# Side-chain preferences of an antibody Fv against a Helicobacter SH3 domain-containing protein

The target was an SH3 domain-containing protein from Helicobacter bizzozeronii.

Target sequence: LQTPKPTETPKQTQTPEAPPPQIFIVSFNVVNVRAHPNTQSRIVEKIFKGQEVQVLEIKEGWARIKKGWVFLHLLKKSPE

Starting Fv, with VH and VL each numbered sequentially: VH: EVQLQESGPGLVKPSETLSLTCTVSGDSGSSTQLNWIRQPPGRALEWMGYILNTGITGYSLSLRSRITISRDTSKNQYSLRLSSVTAADTAMYYCALRVLRSLEKDYWGQGTTVTVSS VL: DIVLTQSPSSLSASVGDRVTITCRASESILRGDINYLHWFQQKPGKAPKLLIYLASNLASGVPSRFSGSGSGTDFTLTISSLQPEDFATYYCQQEGPDEYTFGQGTKLEIK

This is the structural model for those sequences.
Amino acid sequence: LQTPKPTETPKQTQTPEAPPPQIFIVSFNVVNVRAHPNTQSRIVEKIFKGQEVQVLEIKEGWARIKKGWVFLHLLKKSPE
Amino acid sequence: EVQLQESGPGLVKPSETLSLTCTVSGDSGSSTQLNWIRQPPGRALEWMGYILNTGITGYSLSLRSRITISRDTSKNQYSLRLSSVTAADTAMYYCALRVLRSLEKDYWGQGTTVTVSS
Amino acid sequence: DIVLTQSPSSLSASVGDRVTITCRASESILRGDINYLHWFQQKPGKAPKLLIYLASNLASGVPSRFSGSGSGTDFTLTISSLQPEDFATYYCQQEGPDEYTFGQGTKLEIK
């Protein structure tokens, strides 16, 4: 008999599908897209103020987009 | 070659609206930021605001309640409106264009003087 | 509100001198790996001209005697060997997400 512990275990997983990706807008004139979420990795491309990007995940102040990682503070969340 | 020219009345009465136009000729490309900057006589440059080619604007905090920047989508013209002017708004007014994909370049008009006087 | 303070406010120098002008920001303008700080030159009666963008990059057509350095809150414009055409007022400008600001300017005069 062991049903009283409904909570801990595996049911605590909110579905691993994150919420739908959110649209952000580039808020600085020129922004680097990096291969990894740090300032030492290769710059893959540049993006520009006013462009929309789809943010797929956020990790320790970095936003992952299709082509790489962007420092999160350089983006602004788009209103719905 | 991109060229900018400011135009509008050189004299505006206090409490009225200052209205200027910036005409852009030449190919400015698709990712652009048009800025308005002013300079009171003998004083420092003051950034006023921008408009992107997308229509997104940004305004200085000190002018935000009085300023509107807009673009005529049928022409390559931009407008500045500054309401409720006082003598403190007397200045040289510049428009300046940044091409965001080519930050090494910067384009300025020659400027136009606006005097606020009764 | 980020305030930029330039030093000195004015200076006199001779052709051939090495000149440095500083710009201090009231808070860091380093965002990730980019310092959003620009330098402009303005001669009397003329529009400003971009010299340096993003702290250290030379704008098109600007002579190599100009250079920019610094990070965070402290930035420097250097002219390695002053020429007659360099007597002007110099401004730093910061770029923020919502607004930009200029320093108060540094007037460079012939001695």

All structures and binding effects described here were inferred by computation, and none was observed experimentally.

## The VL loops

Trial 1 combined VL L30F and R31Y in CDR-L1 and came out ahead of the starting design in the prediction. VL Arg31 had lain against target Phe28 and Leu74, whereas the tyrosine kept only Phe28. VL position 30 made no steady contact in either form, and VL Asp98 lost its salt bridge to target Lys76. An aromatic ring may suit this nonpolar patch better than a charge, although neither edit was tested alone. Both were carried forward into the parent, the best design so far.

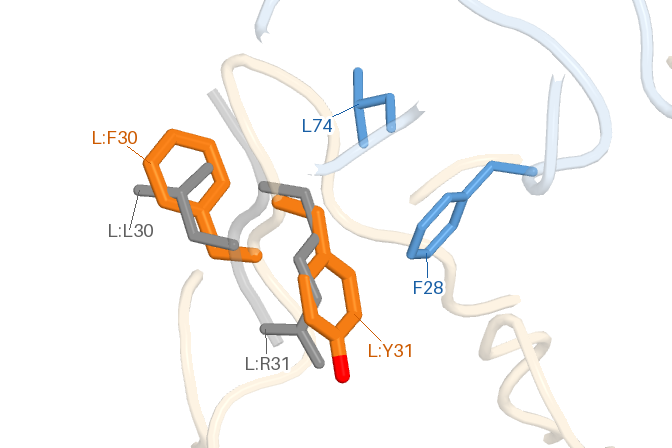
VL R31Y and L30F, with old side chains gray, new ones orange and target Phe28 and Leu74 blue. These views use one predicted model apiece and draw its polar contacts as dashes; the discussion ignores those that don't recur across predictions.

Trial 2, VL I34F with Y100N, fell behind the parent in the prediction. The phenylalanine settled against target Val30 and Asn32, which isoleucine had only grazed. In CDR-L3, however, the short asparagine lost the hydrogen bonds from VL Tyr100 to target Asn29 and Lys49, and nearby VH contacts rearranged. Disturbing this polar network may have outweighed the added packing.

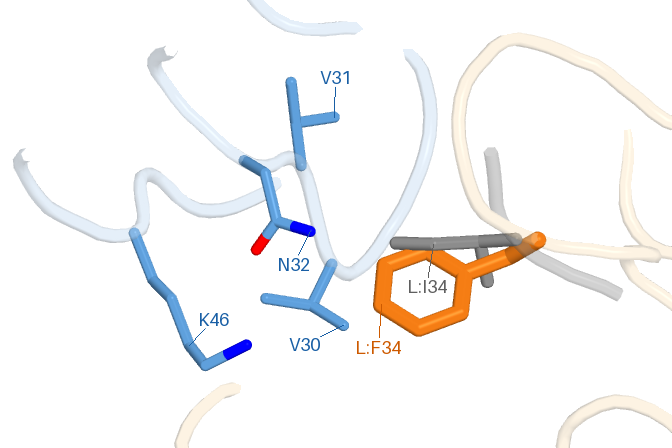
VL I34F with target Val30, Val31, Asn32 and Lys46.

## The VH loops around target Phe48 and Lys49

In trial 3, VH L100W in CDR-H3 came out far behind in the prediction. Tryptophan touched target Asn29, Phe48 and Lys49, just as leucine had, but VH Gln33 lost its hydrogen bond to Asn29. The bulky ring possibly crowded that polar site.

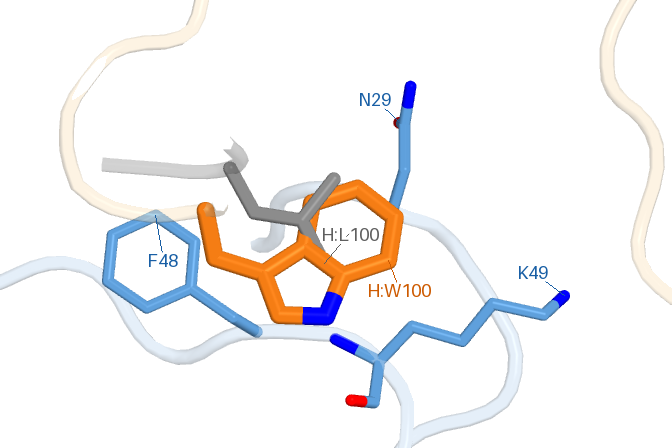
VH L100W with target Asn29, Phe48 and Lys49.

Trial 4 placed VH I56R in CDR-H2, and the prediction put it about level with the parent. Isoleucine had brushed target Gly50, and arginine merely brushed target Ile25, suggesting a peripheral position. The edit was not retained.

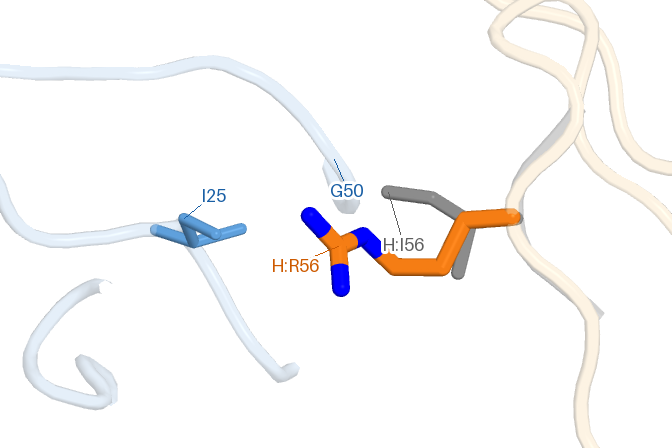
VH I56R with target Ile25 and Gly50.

VH S31I and L103T, paired in trial 5, left the prediction essentially unchanged and were not carried forward. Isoleucine in CDR-H1 met target Phe48 as serine had, while threonine in CDR-H3 preserved leucine's contact with target Val30. Both sites seemed to accept some change in size and polarity.

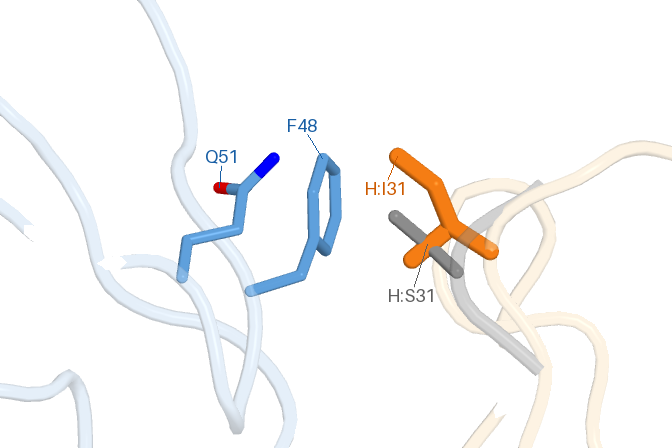
VH S31I with target Phe48 and Gln51.

With VH L100K and L103V, trial 6 finished behind in the prediction. Valine still reached target Val30, but lysine gave up leucine's packing against target Asn29 and Lys49 and scarcely met Phe48. New contacts from VL Tyr36 and VL Pro97 did not make up the difference. Together with trial 3, this suggested that VH position 100 suits a medium-sized hydrophobic residue, though the lysine was not tested alone.

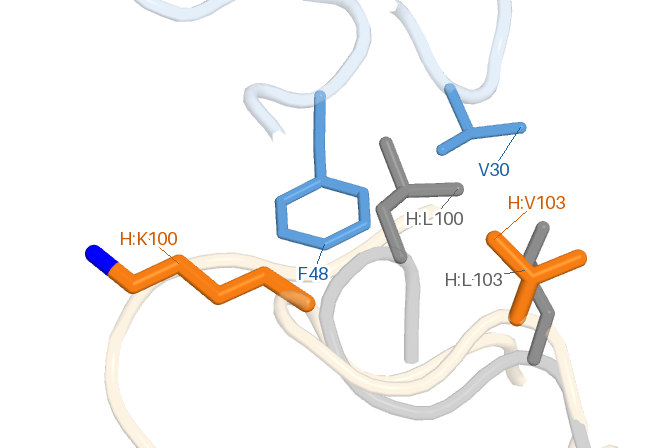
VH L100K and L103V with target Val30 and Phe48, the old binder superimposed on the new pose.

## Contacts with target Phe28 to Val30 and Phe48 to Gly50

Trial 7 introduced VL Y36V in CDR-L1, which trailed the parent in the prediction. Valine remained against target Phe28 but could not reproduce tyrosine's hydrogen bond to the backbone of target Val30. VL Ile34 gained contacts with target Phe28 and Leu74, yet these apparently could not replace the tyrosine's reach and hydroxyl group.

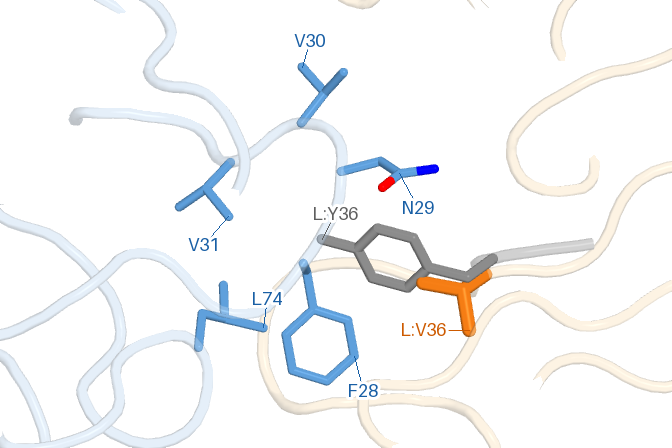
VL Y36V with target Phe28, Asn29, Val30, Val31 and Leu74.

The prediction for trial 8, VH R101W in CDR-H3, was roughly even with the parent, which stayed in place. Arginine and tryptophan each rested on target Phe48, implying that this contact depended more on a broad side-chain surface than on positive charge.

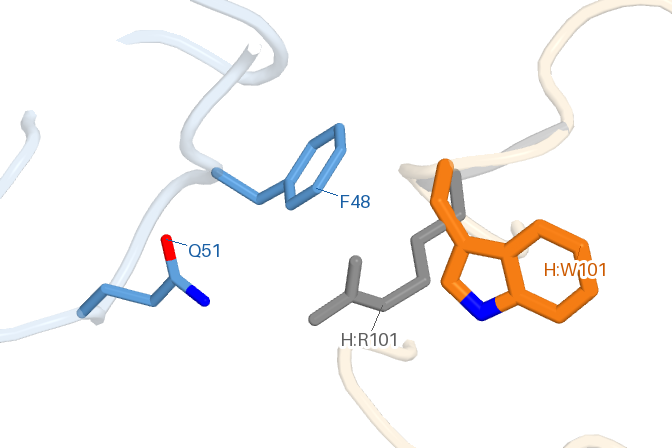
VH R101W with target Phe48 and Gln51.

In trial 9, VH Y50W in CDR-H2 came out about level in the prediction and was not kept. Tryptophan lay along target Lys49 like tyrosine, but without the hydrogen bond, while VL Pro97 gained contact with target Ser27. An aromatic face against the lysine may therefore have been sufficient.

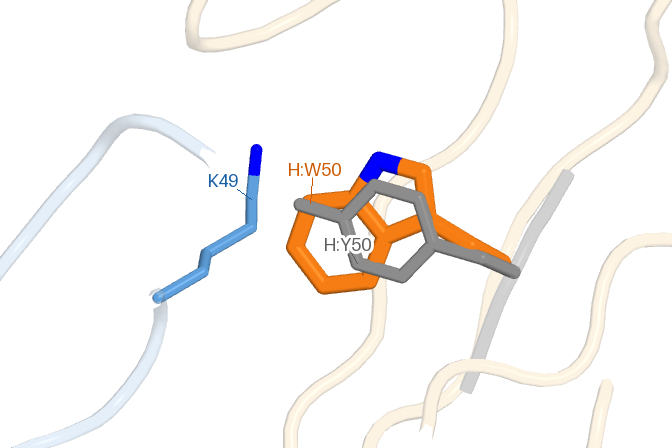
VH Y50W with target Lys49.

Trial 10 joined VH L103S to VL Y100R and landed behind in the prediction. Serine nearly lost leucine's contact with target Val30. Arginine kept tyrosine's hydrogen bond to target Asn29 but not that to target Lys49, whose positive charge it might repel. Either edit could have been responsible, and gains elsewhere in CDR-L3, including the salt bridge from VL Asp98 to target Lys76, did not compensate.

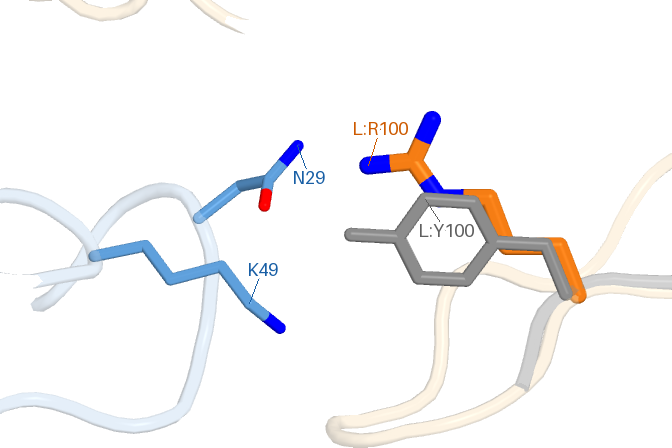
VL Y100R with target Asn29 and Lys49.

VH I56L, in trial 11, made no appreciable difference to the prediction and was dropped. Isoleucine's glancing contact with target Gly50 gave way to no steady contact at all, consistent with the marginal role suggested by trial 4.

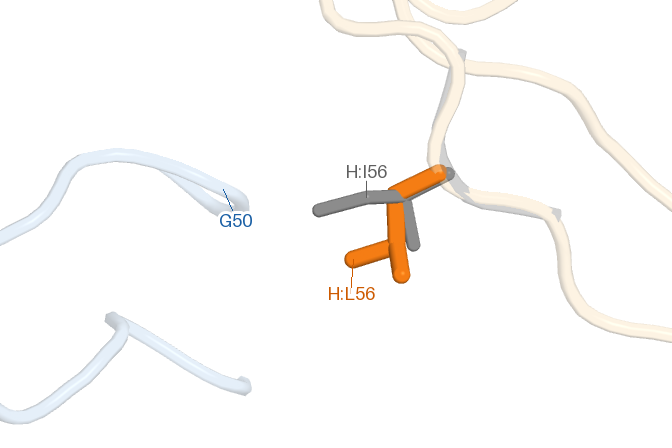
VH I56L with target Gly50.

## Polar contacts and the rims of CDR-L1 and CDR-L3

Trial 12 combined VH Q33S with VL D33S and came out behind in the prediction. In CDR-H1, serine lost glutamine's hydrogen bond to target Asn29. In CDR-L1, serine still touched target Thr39, but lost aspartate's bond to target Asn32 and replaced its salt bridge to target Arg34 with a hydrogen bond. Despite new contacts elsewhere, the loss of reach, charge or both probably mattered.

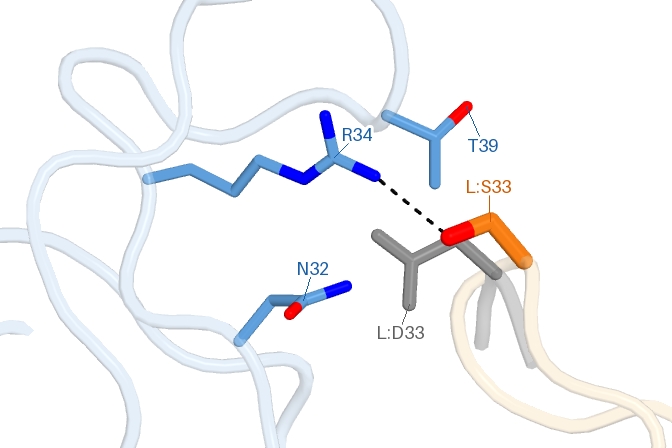
VL D33S with target Asn32, Arg34 and Thr39.

For trial 13, VH L52S with VL P97Y, the prediction placed the variant behind the parent. The tyrosine kept proline's contact with target Phe28, touched Ser27, and formed a hydrogen bond to Lys76 and a backbone bond to Lys49. The serine in CDR-H2, meanwhile, lost leucine's packing against target Lys49. That loss, or the removal of proline's restraint on CDR-L3, may have cost more than the tyrosine supplied.

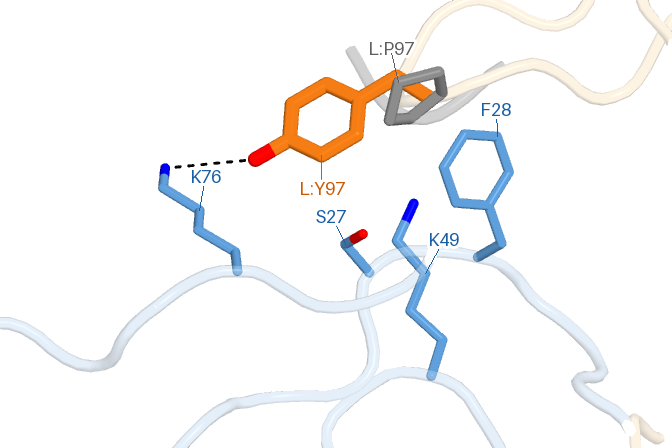
VL P97Y with target Ser27, Phe28, Lys49 and Lys76.

In trial 14, VL G32D in CDR-L1 came out ahead in the prediction and became the parent. Glycine had only skimmed target Thr39 and Phe71. Aspartate formed a salt bridge with target Arg34, made a backbone hydrogen bond to Asn32 and leaned against Trp62. Its neighbour VL Asp33 released target Asn32 and Thr39, while VL Tyr31 gained target Phe71 and Leu74, and VL Gly96 gained a backbone bond to target Lys49. Another carboxylate beside the arginine plausibly improved both charge pairing and the seating of the loop.

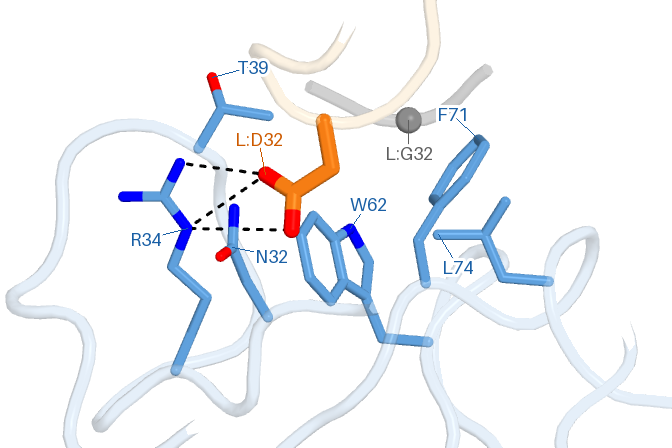
VL G32D with target Asn32, Arg34, Thr39, Trp62, Phe71 and Leu74.

Trial 15, VL Y31F with G96R, ran about even with this parent in the prediction and was not adopted. Phenylalanine stayed against target Phe28, His73 and Leu74 but lost tyrosine's contact with Phe71 and its hydrogen bond to His73. The arginine in CDR-L3 met target Phe28, while the backbone bonds from VL positions 96 and 97 to target Lys49 disappeared. These losses were perhaps minor, or were offset by the new contact.

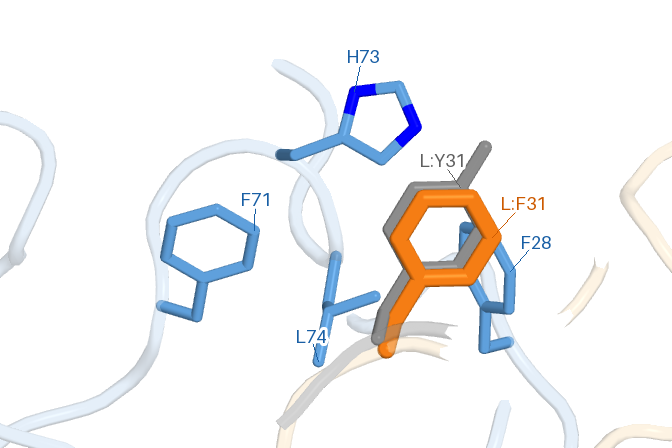
VL Y31F with target Phe28, Phe71, His73 and Leu74.

## The interface as a whole

The best design came from trial 14 and carried VL L30F, R31Y and G32D, with VH unchanged. It came out far ahead of the start in the prediction, with a confidently modelled interface.

Final design: VH: EVQLQESGPGLVKPSETLSLTCTVSGDSGSSTQLNWIRQPPGRALEWMGYILNTGITGYSLSLRSRITISRDTSKNQYSLRLSSVTAADTAMYYCALRVLRSLEKDYWGQGTTVTVSS VL: DIVLTQSPSSLSASVGDRVTITCRASESIFYDDINYLHWFQQKPGKAPKLLIYLASNLASGVPSRFSGSGSGTDFTLTISSLQPEDFATYYCQQEGPDEYTFGQGTKLEIK

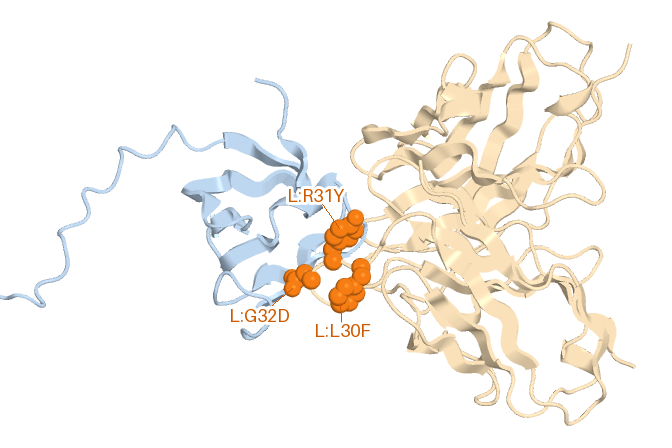
The final complex, with the target pale blue, the binder pale orange and side chains that differ from the start as orange spheres.

In CDR-L1, the predictions favored aspartates at VL 32 and 33 facing target Arg34, an aromatic residue at VL 31 over target Phe28 and Leu74, and VL Tyr36 bonded to the backbone of target Val30. Around target Asn29, Phe48 and Lys49, they favored moderate hydrophobic packing from VH Leu100 and VH Leu52, with hydrogen bonds from VH Gln33 and VL Tyr100. Single edits supported the preferences for VL Asp32, VL Tyr36 and VH Leu100, whereas the others rested on paired edits. VH positions 50, 56 and 101 tolerated the replacements tried. The predictions argued most strongly against tryptophan's bulk at VH 100, and also against shortening the side chains that hydrogen-bonded to target Asn29, Val30 and Lys49, even when new contacts appeared elsewhere.